# Substitutions in a minibinder against an RHS repeat protein

The target is an RHS repeat protein from Escherichia coli, possibly a single domain of it.

Target sequence: RHSPAGRVEKFEYNAAHGQLSRYTAADGAEWQYCYDERGLLSNITDPAGQTWTQQCDERGLPVSLVSPQGEETRLAYTPQGLLSGIFRQDERRLGIEYDHHNRPETLTDVMVGEHHTEYSGHDLP

Starting binder: MLVEVDGRPFLAYPNEDLLIAFRLLPPGEELPPPRPKDIEGYEYLVRVYDEENRIVFIIYRRKR

Modelled complex:
């Protein structure tokens, strides 16, 4: 038996586009990544060998992540492309509303209900 | 791209002033803390946990 050398992270990249295709953690846990024809991440295989899938819209924004069991988590965006919601199937887990300067104004979190986001210390004009 | 949150790799997607980081939690792995440290250039905004799918999202906002 060889000396244990499995405490080193490993990153492997596909030859076609140099994209990360496999990550091995220091404890030996292995993740695999596959990409669609647009070069967008489409599949993630976890260390247990189970596969998660991701879909993106026409802008390349991720809109769907499906577990190995077929459960969907959806991400929604405003027409401007700003993240506006995260849904488990049809249930909203996070909502984000923006002011007319495209800054987050209202966050709705399933855990504590609605939060009102103040500006991050900026003086108003 | 991969970012580190609480010592663990997350996949991250920039979205204008937001950074959307998520991790598919293997069975038995505990959640990251509800307010992880900021990452370079980004401050923590909110955590969303989908317990049934074992997906955690950490949303950050770009620092000014």
């Amino acid at each position: 038996r060889h000396s244990p050398a499995g405490r080193v992270e490993k990153f492997e990249y596909n030859a076609a586009h140099g994209q990360l295709s496999r990550y091995t953690a220091a404890d030996g846990a292995e993740w695999q990544y596959c990409y669609d024809e647009r070069g967008l991440l489409s599949n993630i295989t976890d260390p247990a060998g189970q596969t998660w899938t991701q879909q993106c819209d026409e802008r390349g924004l991720p809109v769907s992540l499906v577990s190995p069991q077929g459960e969907e988590t959806r991400l929604a965006y405003t027409p401007q492309g700003l993240l506006s919601g995260i849904f488990r199937q049809d249930e909203r887990r996070l909502g984000i509303e923006y002011d007319h300067h495209n800054r987050p104004e209202t966050l709705t979190d399933v855990m504590v209900g609605e939060h009102h986001t103040e500006y991050s210390g900026h003086d108003l004009p | 791209m991969l970012v580190e949150v609480d010592g663990r790799p997350f996949l991250a997607y920039p979205n204008e002033d937001l950074l959307i980081a998520f991790r598919l939690l293997p069975p038995g792995e505990e959640l990251p803390p509800p307010r992880p440290k900021d990452i370079e250039g980004y401050e923590y905004l909110v955590r969303v946990y989908d317990e049934e799918n074992r997906i955690v999202f950490i949303i950050y906002r770009r620092k000014r």

All structures and changes in binding described here were computed, not measured.

## Variant 1

The starting binder was the first template, the design to which substitutions were added and against which they were judged. It received E16->R and L45->I, where E16 had touched target L82 and L45 target L107. Predicted binding was essentially unchanged, so the template stayed. R16 added a hydrogen bond to the target's Q80 backbone and I45 reached target Y119, without evident benefit.

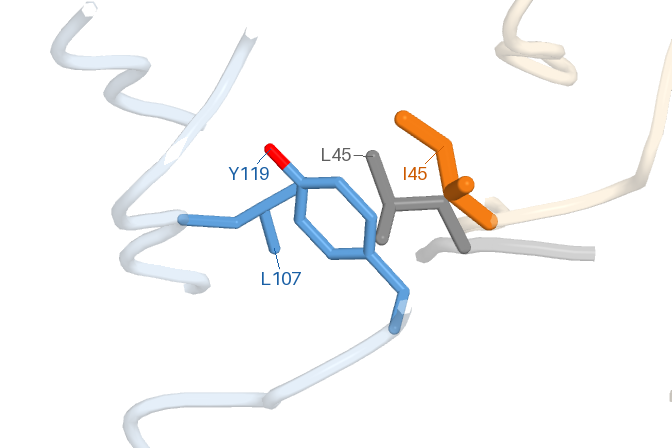
L45->I beside target L107 and Y119, with the old side chain gray, the new one orange and target residues blue. The close-ups each come from a single predicted structure, whose polar contacts are dashed; the text counts only contacts that most of the models share.

## Variant 2

N15->S was paired with V46->F. Binder N15 had hydrogen-bonded to the backbone of target G81 and L83, while V46 lay against target L94 and L107. Predicted affinity fell sharply, and the pair was dropped. The complex could not be modelled reliably. Serine may be too short to reach that backbone, or phenylalanine too bulky for the valine's place.

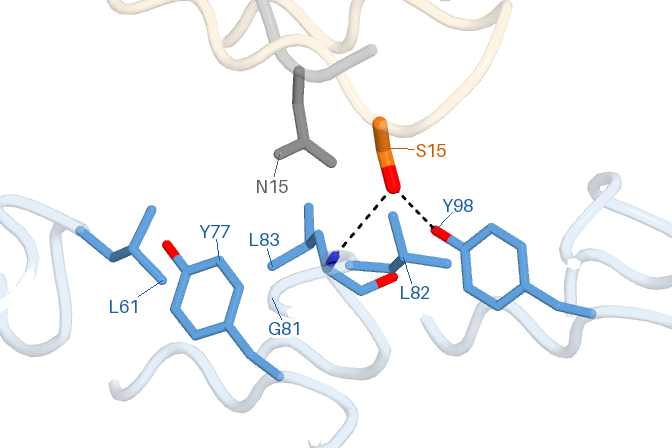
N15->S with target L61, Y77, G81, L82 and L83.

## Variant 3

L2->F and V46->Y enlarged two binder residues, the first resting on target F11 and L20, the second on target L94 and L107. This variant was predicted to bind worse and was set aside. F2 touched target L20 and Y33, and Y46 gained a hydrogen bond to target D109. However, binder N15 lost its bond to the target's L83 backbone, suggesting that added bulk disturbed the fit elsewhere.

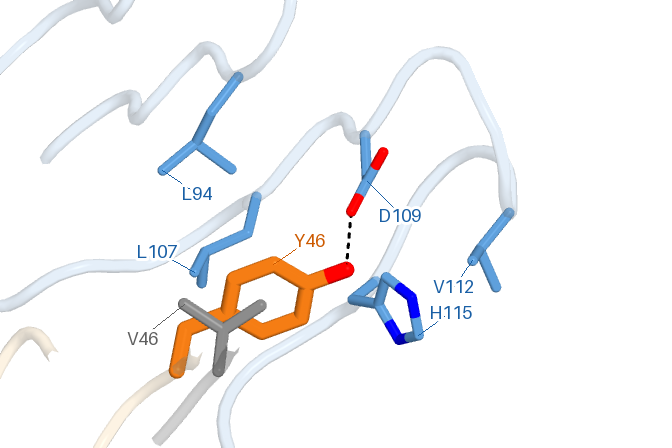
V46->Y among target L94, L107, D109 and H115.

## Variant 4

The single substitution F22->M replaced a ring on the binder's third strand that had contacted target I44 and L65. Predicted affinity rose, and this became the template. M22 kept only target L65, but binder L2, N15 and P26 reached target Y23, L61 and P47, respectively. The flexible side chain may have let neighboring parts settle, though its own contacts did not explain the gain.

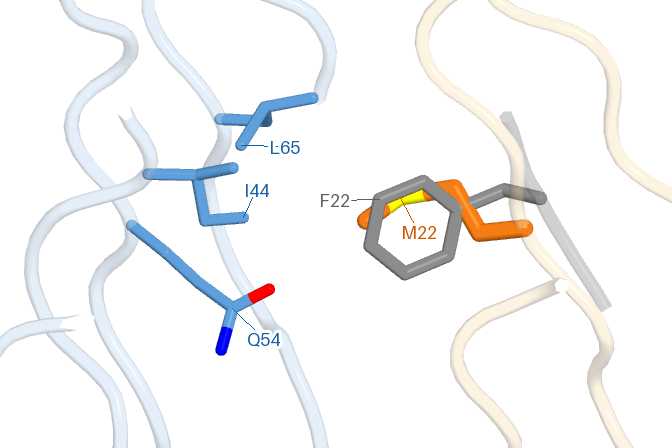
F22->M near target I44, Q54 and L65.

## Variant 5

F57->M came with R61->K. Binder F57 had covered target T73, L75 and I86, whereas R61 only grazed target R103 and P104. The pair was expected to hurt binding and was not kept. M57 lost target T73, and K61 remained peripheral. Reduced coverage of this largely hydrophobic patch was a plausible cause.

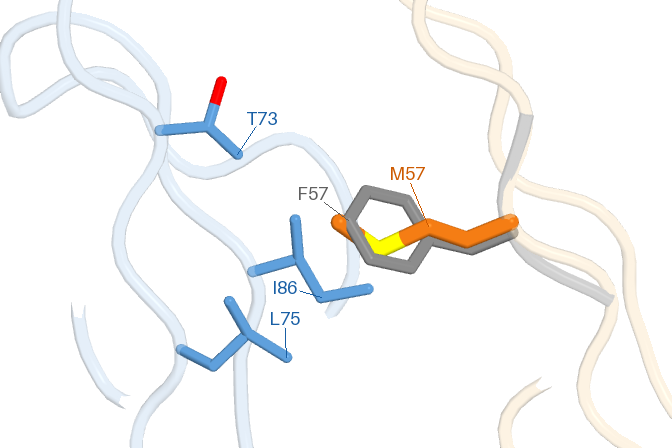
F57->M against target T73, L75 and I86.

## Variant 6

V46->F and F57->W placed larger rings where the binder had met target L94, and target T73, L75 and I86, respectively. Predicted binding was reduced, leaving the template in place. The binder shifted: F46 moved to target I96 and P104, W57 lost target T73, and N15 lost its bond to the target's L83 backbone. One or both rings probably exceeded the available space.

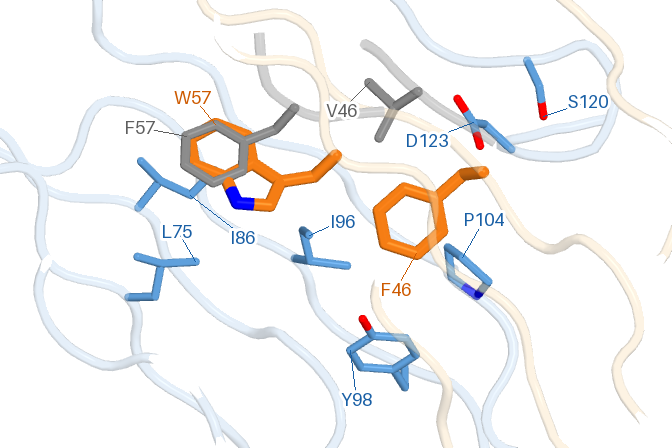
F57->W and V46->F with target L75, I86, I96 and P104.

## Variant 7

M22->Y exchanged the binder methionine lying on target L65. The variant was predicted to bind better and became the template. Y22 held target L65, regained I44 and hydrogen-bonded to Q54. Since phenylalanine had fared worse than methionine, a ring alone was evidently insufficient. The hydroxyl, pairing with a polar group beside the hydrophobic patch, probably made the difference.

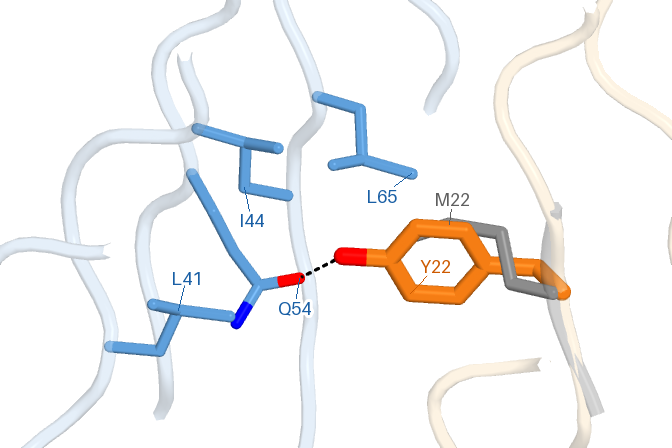
M22->Y with target L41, I44, Q54 and L65.

## Variant 8

E4->K and V48->T were introduced together. Binder E4 had no lasting target contact, and V48 lay against target R93 and L94. Predicted binding improved, so both were carried forward. K4 formed a salt bridge with target E9, T48 stayed on target L94, and binder D50 paired with target R88. Better charge matching or the new hydroxyl could have contributed.

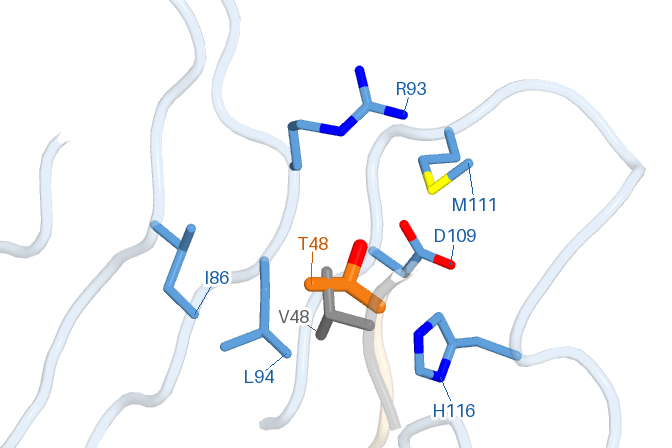
V48->T near target I86, R93, L94 and D109.

## Variant 9

Y13->R replaced a binder tyrosine that hydrogen-bonded to target Q54 and rested on target P62. Predicted affinity fell, and tyrosine was retained. R13 still touched P62 but bonded to the target's G60 backbone instead, while binder N15 and I20 both lost target Y77. The flexible arginine apparently could not replace the anchoring supplied by the ring and its hydroxyl.

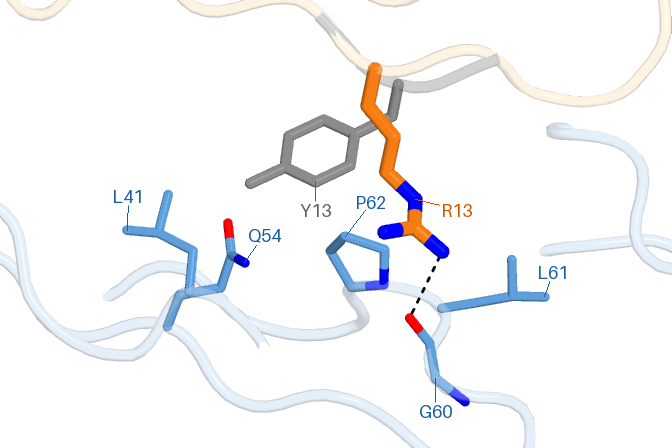
Y13->R beside target Q54, G60, L61 and P62.

## Variant 10

K4->F exchanged the binder lysine paired with target E9 for an aromatic residue. There was no clear change in predicted binding, and the template kept K4. F4 lay against target F11 and Y23, so aromatic packing may have offset the lost salt bridge. Alternatively, position 4 mattered little, and T48 had supplied most of the gain in variant 8.

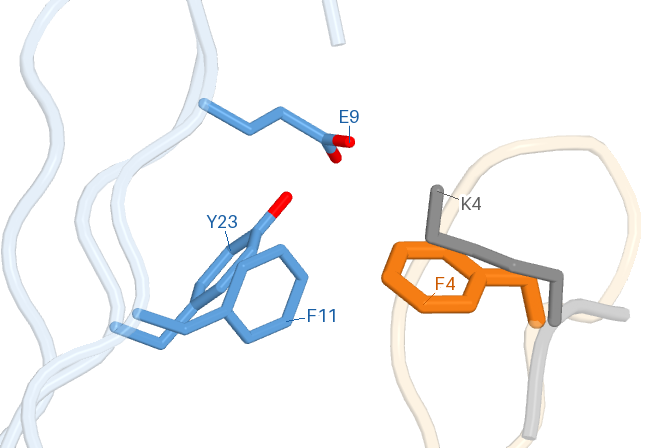
K4->F with target E9, F11 and Y23.

## Variant 11

L18->Y altered a binder residue that only brushed target L83, Y98 and P104. The variant was predicted to bind much worse and was discarded. Y18 contacted target Q80 and L82 and hydrogen-bonded to N102, but the binder moved, and its N15 lost target Y77 and the L83 backbone bond. Accommodating the ring seemingly cost more than its contacts returned.

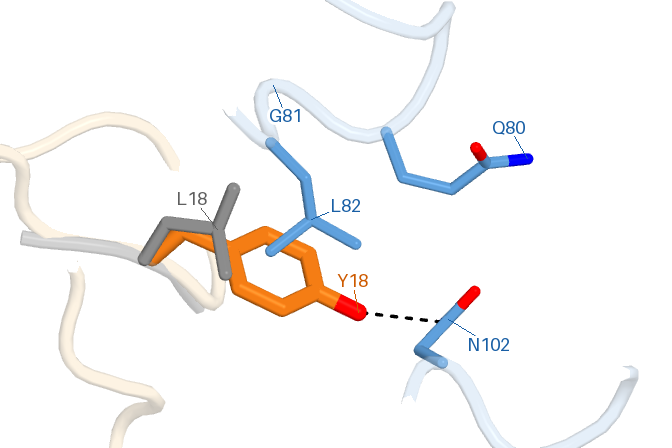
L18->Y near target Q80, L82 and N102, with the old binder laid onto the new pose.

## Variant 12

K4->R was combined with P14->M. Binder K4 had paired with target E9, and P14 had lightly touched target L61. Predicted binding was reduced, and neither was adopted. R4 preserved the salt bridge, M14 found no steady partner, and binder N15 lost target L61, Y77 and the L83 backbone bond. Proline's rigidity may have helped to position its neighbor.

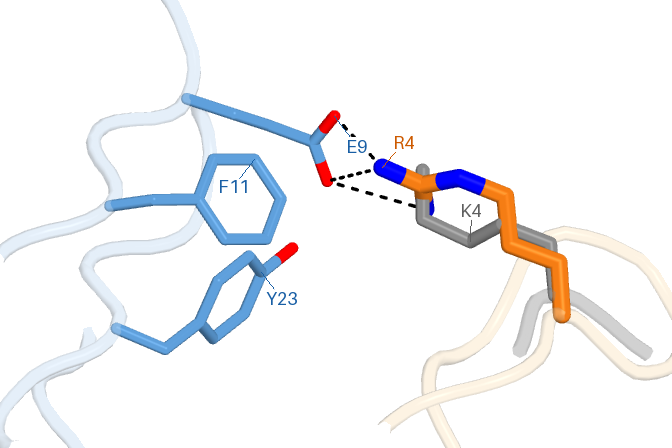
K4->R with target E9, F11 and Y23.

## Variant 13

L2->K and E52->K added positive charge. Binder L2 had touched target L20 and Y23, while E52 formed a salt bridge with target R88 but also sat near target E71. Predicted affinity stayed about level, as did the choice of template. K2 lay against target F11, and K52 still touched R88. Losing both an attraction and a repulsion at position 52 may have balanced out.

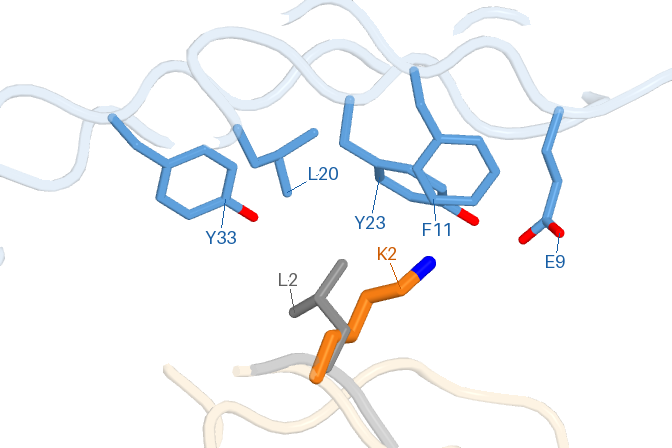
L2->K near target E9, F11, L20 and Y23.

## Variant 14

L2->I and P26->A changed binder residues resting on target L20 and Y23, and on target W31, respectively. The pair was expected to help binding and entered the template. I2 kept L20, A26 touched both W31 and target P47, and the backbone of binder L24 gained a hydrogen bond to W31. Removing proline may have let the loop settle closer, although neither substitution was tested alone.

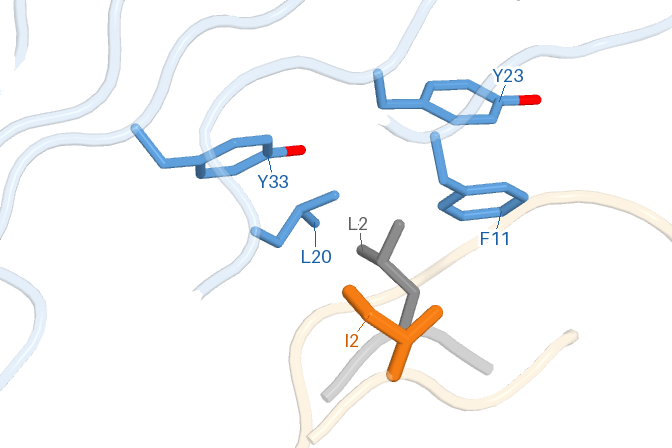
L2->I with target F11, L20, Y23 and Y33.

## Variant 15

N53->G removed a binder loop side chain that lay on target W52. Predicted binding hardly moved, and N53 was kept. Glycine only skimmed target W52 and R88, and binder I55 also lost W52, suggesting that these contacts contributed little.

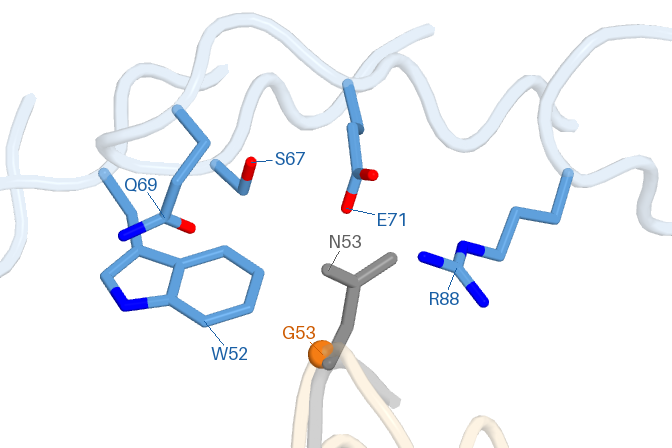
N53->G near target W52, S67, E71 and R88.

## Variant 16

P27->S replaced the binder proline touching target A48. The variant was predicted to bind about as well as the template, which was retained. S27 made no persistent contact, so this small patch of packing appeared dispensable.

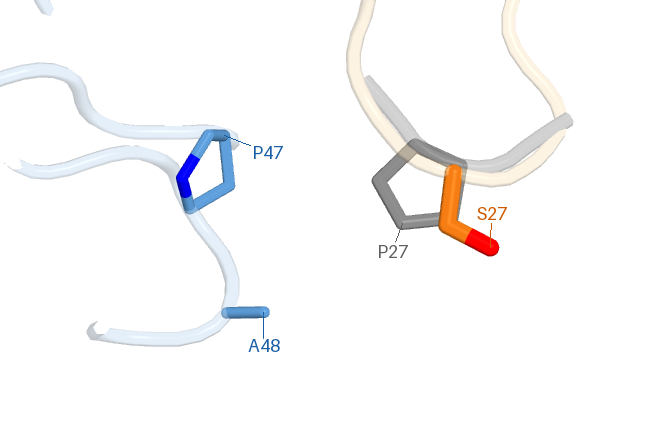
P27->S beside target P47 and A48.

## Variant 17

N15->Q accompanied the reversion T48->V. Binder N15 had touched target L61 and Y77 and bonded to the G81 and L83 backbone. In this template, binder T48 packed against target R93 and L94 and hydrogen-bonded to the R93 backbone and D109. Predicted affinity fell steeply, and both were rejected. Q15 kept the backbone bonds but lost L61, while V48, lacking a hydroxyl, made only nonpolar contacts with target I86 and L94. The lost threonine bonds, a strained fit of the longer glutamine, or both may have been responsible.

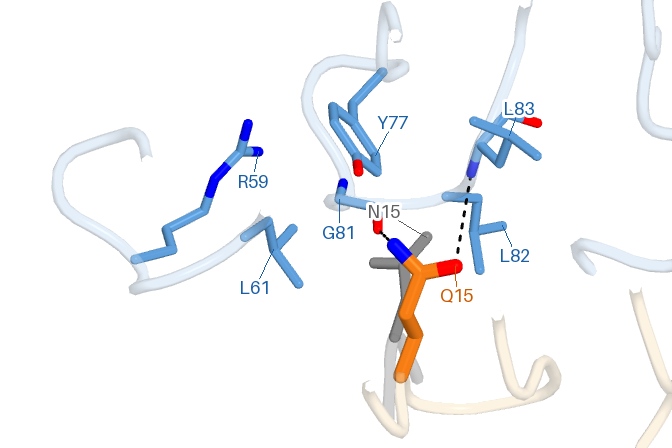
N15->Q with target L61, Y77, G81, L82 and L83.

## Variant 18

Y13->W was paired with E29->L. Binder Y13 had bonded to target Q54 and covered P62, whereas E29 scarcely reached target W31. The combination was expected to hurt binding and went no further. W13 touched target P62 and L75, and L29 had no stable contact. As with arginine at position 13, the Q54 bond disappeared, pointing again to the tyrosine hydroxyl.

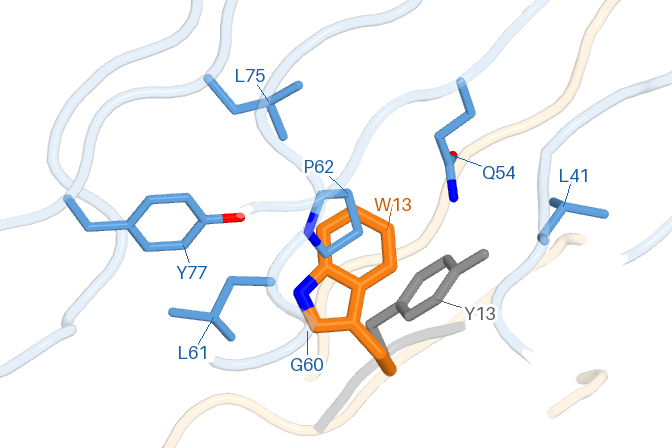
Y13->W near target Q54, P62, L75 and Y77.

## Variant 19

I20->F and T48->I replaced the binder residue lying on target Y77 and L83 and the one bonded to target R93 and D109. Predicted binding was reduced, so the template stood. F20 spread onto target P62 and L75, but I48 kept only target L94, and binder N15 lost its bonds to the target backbone. Extra hydrophobic contact apparently did not repay the missing hydrogen bonds.

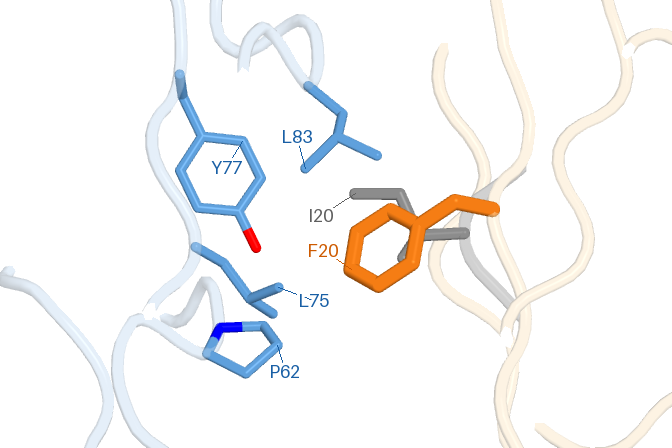
I20->F against target P62, L75, Y77 and L83.

## What the predictions favor

The best design was variant 14, carrying L2->I, E4->K, F22->Y, P26->A and V48->T. Its interface was modelled with confidence, and it was predicted to bind far better than the starting binder.

Final binder: MIVKVDGRPFLAYPNEDLLIAYRLLAPGEELPPPRPKDIEGYEYLVRTYDEENRIVFIIYRRKR

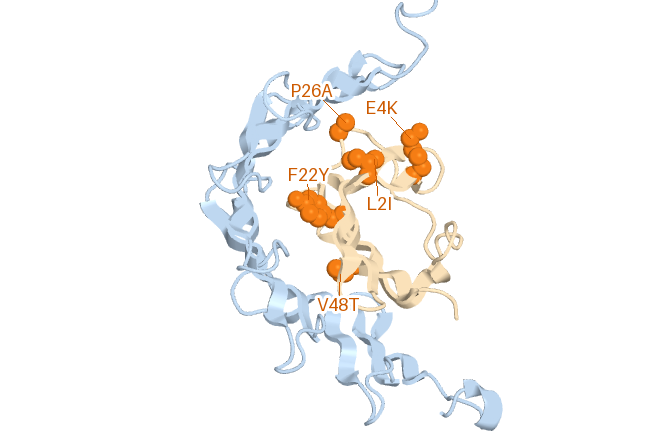
The final complex, with the target pale blue, the binder pale orange and side chains that differ from the start as orange spheres.

The predictions favored hydrophobic packing across the target's strands, held in register by hydrogen bonds. The clearest preferences were for tyrosine at binder positions 13 and 22, covering target P62 and target I44 and L65, respectively, with both bonding to Q54. Evidence from paired substitutions also supported asparagine at 15 for the target's G81 and L83 backbone, threonine at 48 for R93 and D109, and phenylalanine at 57 over T73, L75 and I86. Compact side chains appeared to suit binder positions 20 and 46, and alanine at 26 fitted against target W31 and P47.

Binder positions 4, 27 and 53 tolerated the single substitutions tried, as 2 and 52 did together. The predictions argued against aromatic rings at 18 or 46, against losing the hydroxyl at 13 or 48, and against gaining contacts at the price of displacing binder N15 from the target's backbone.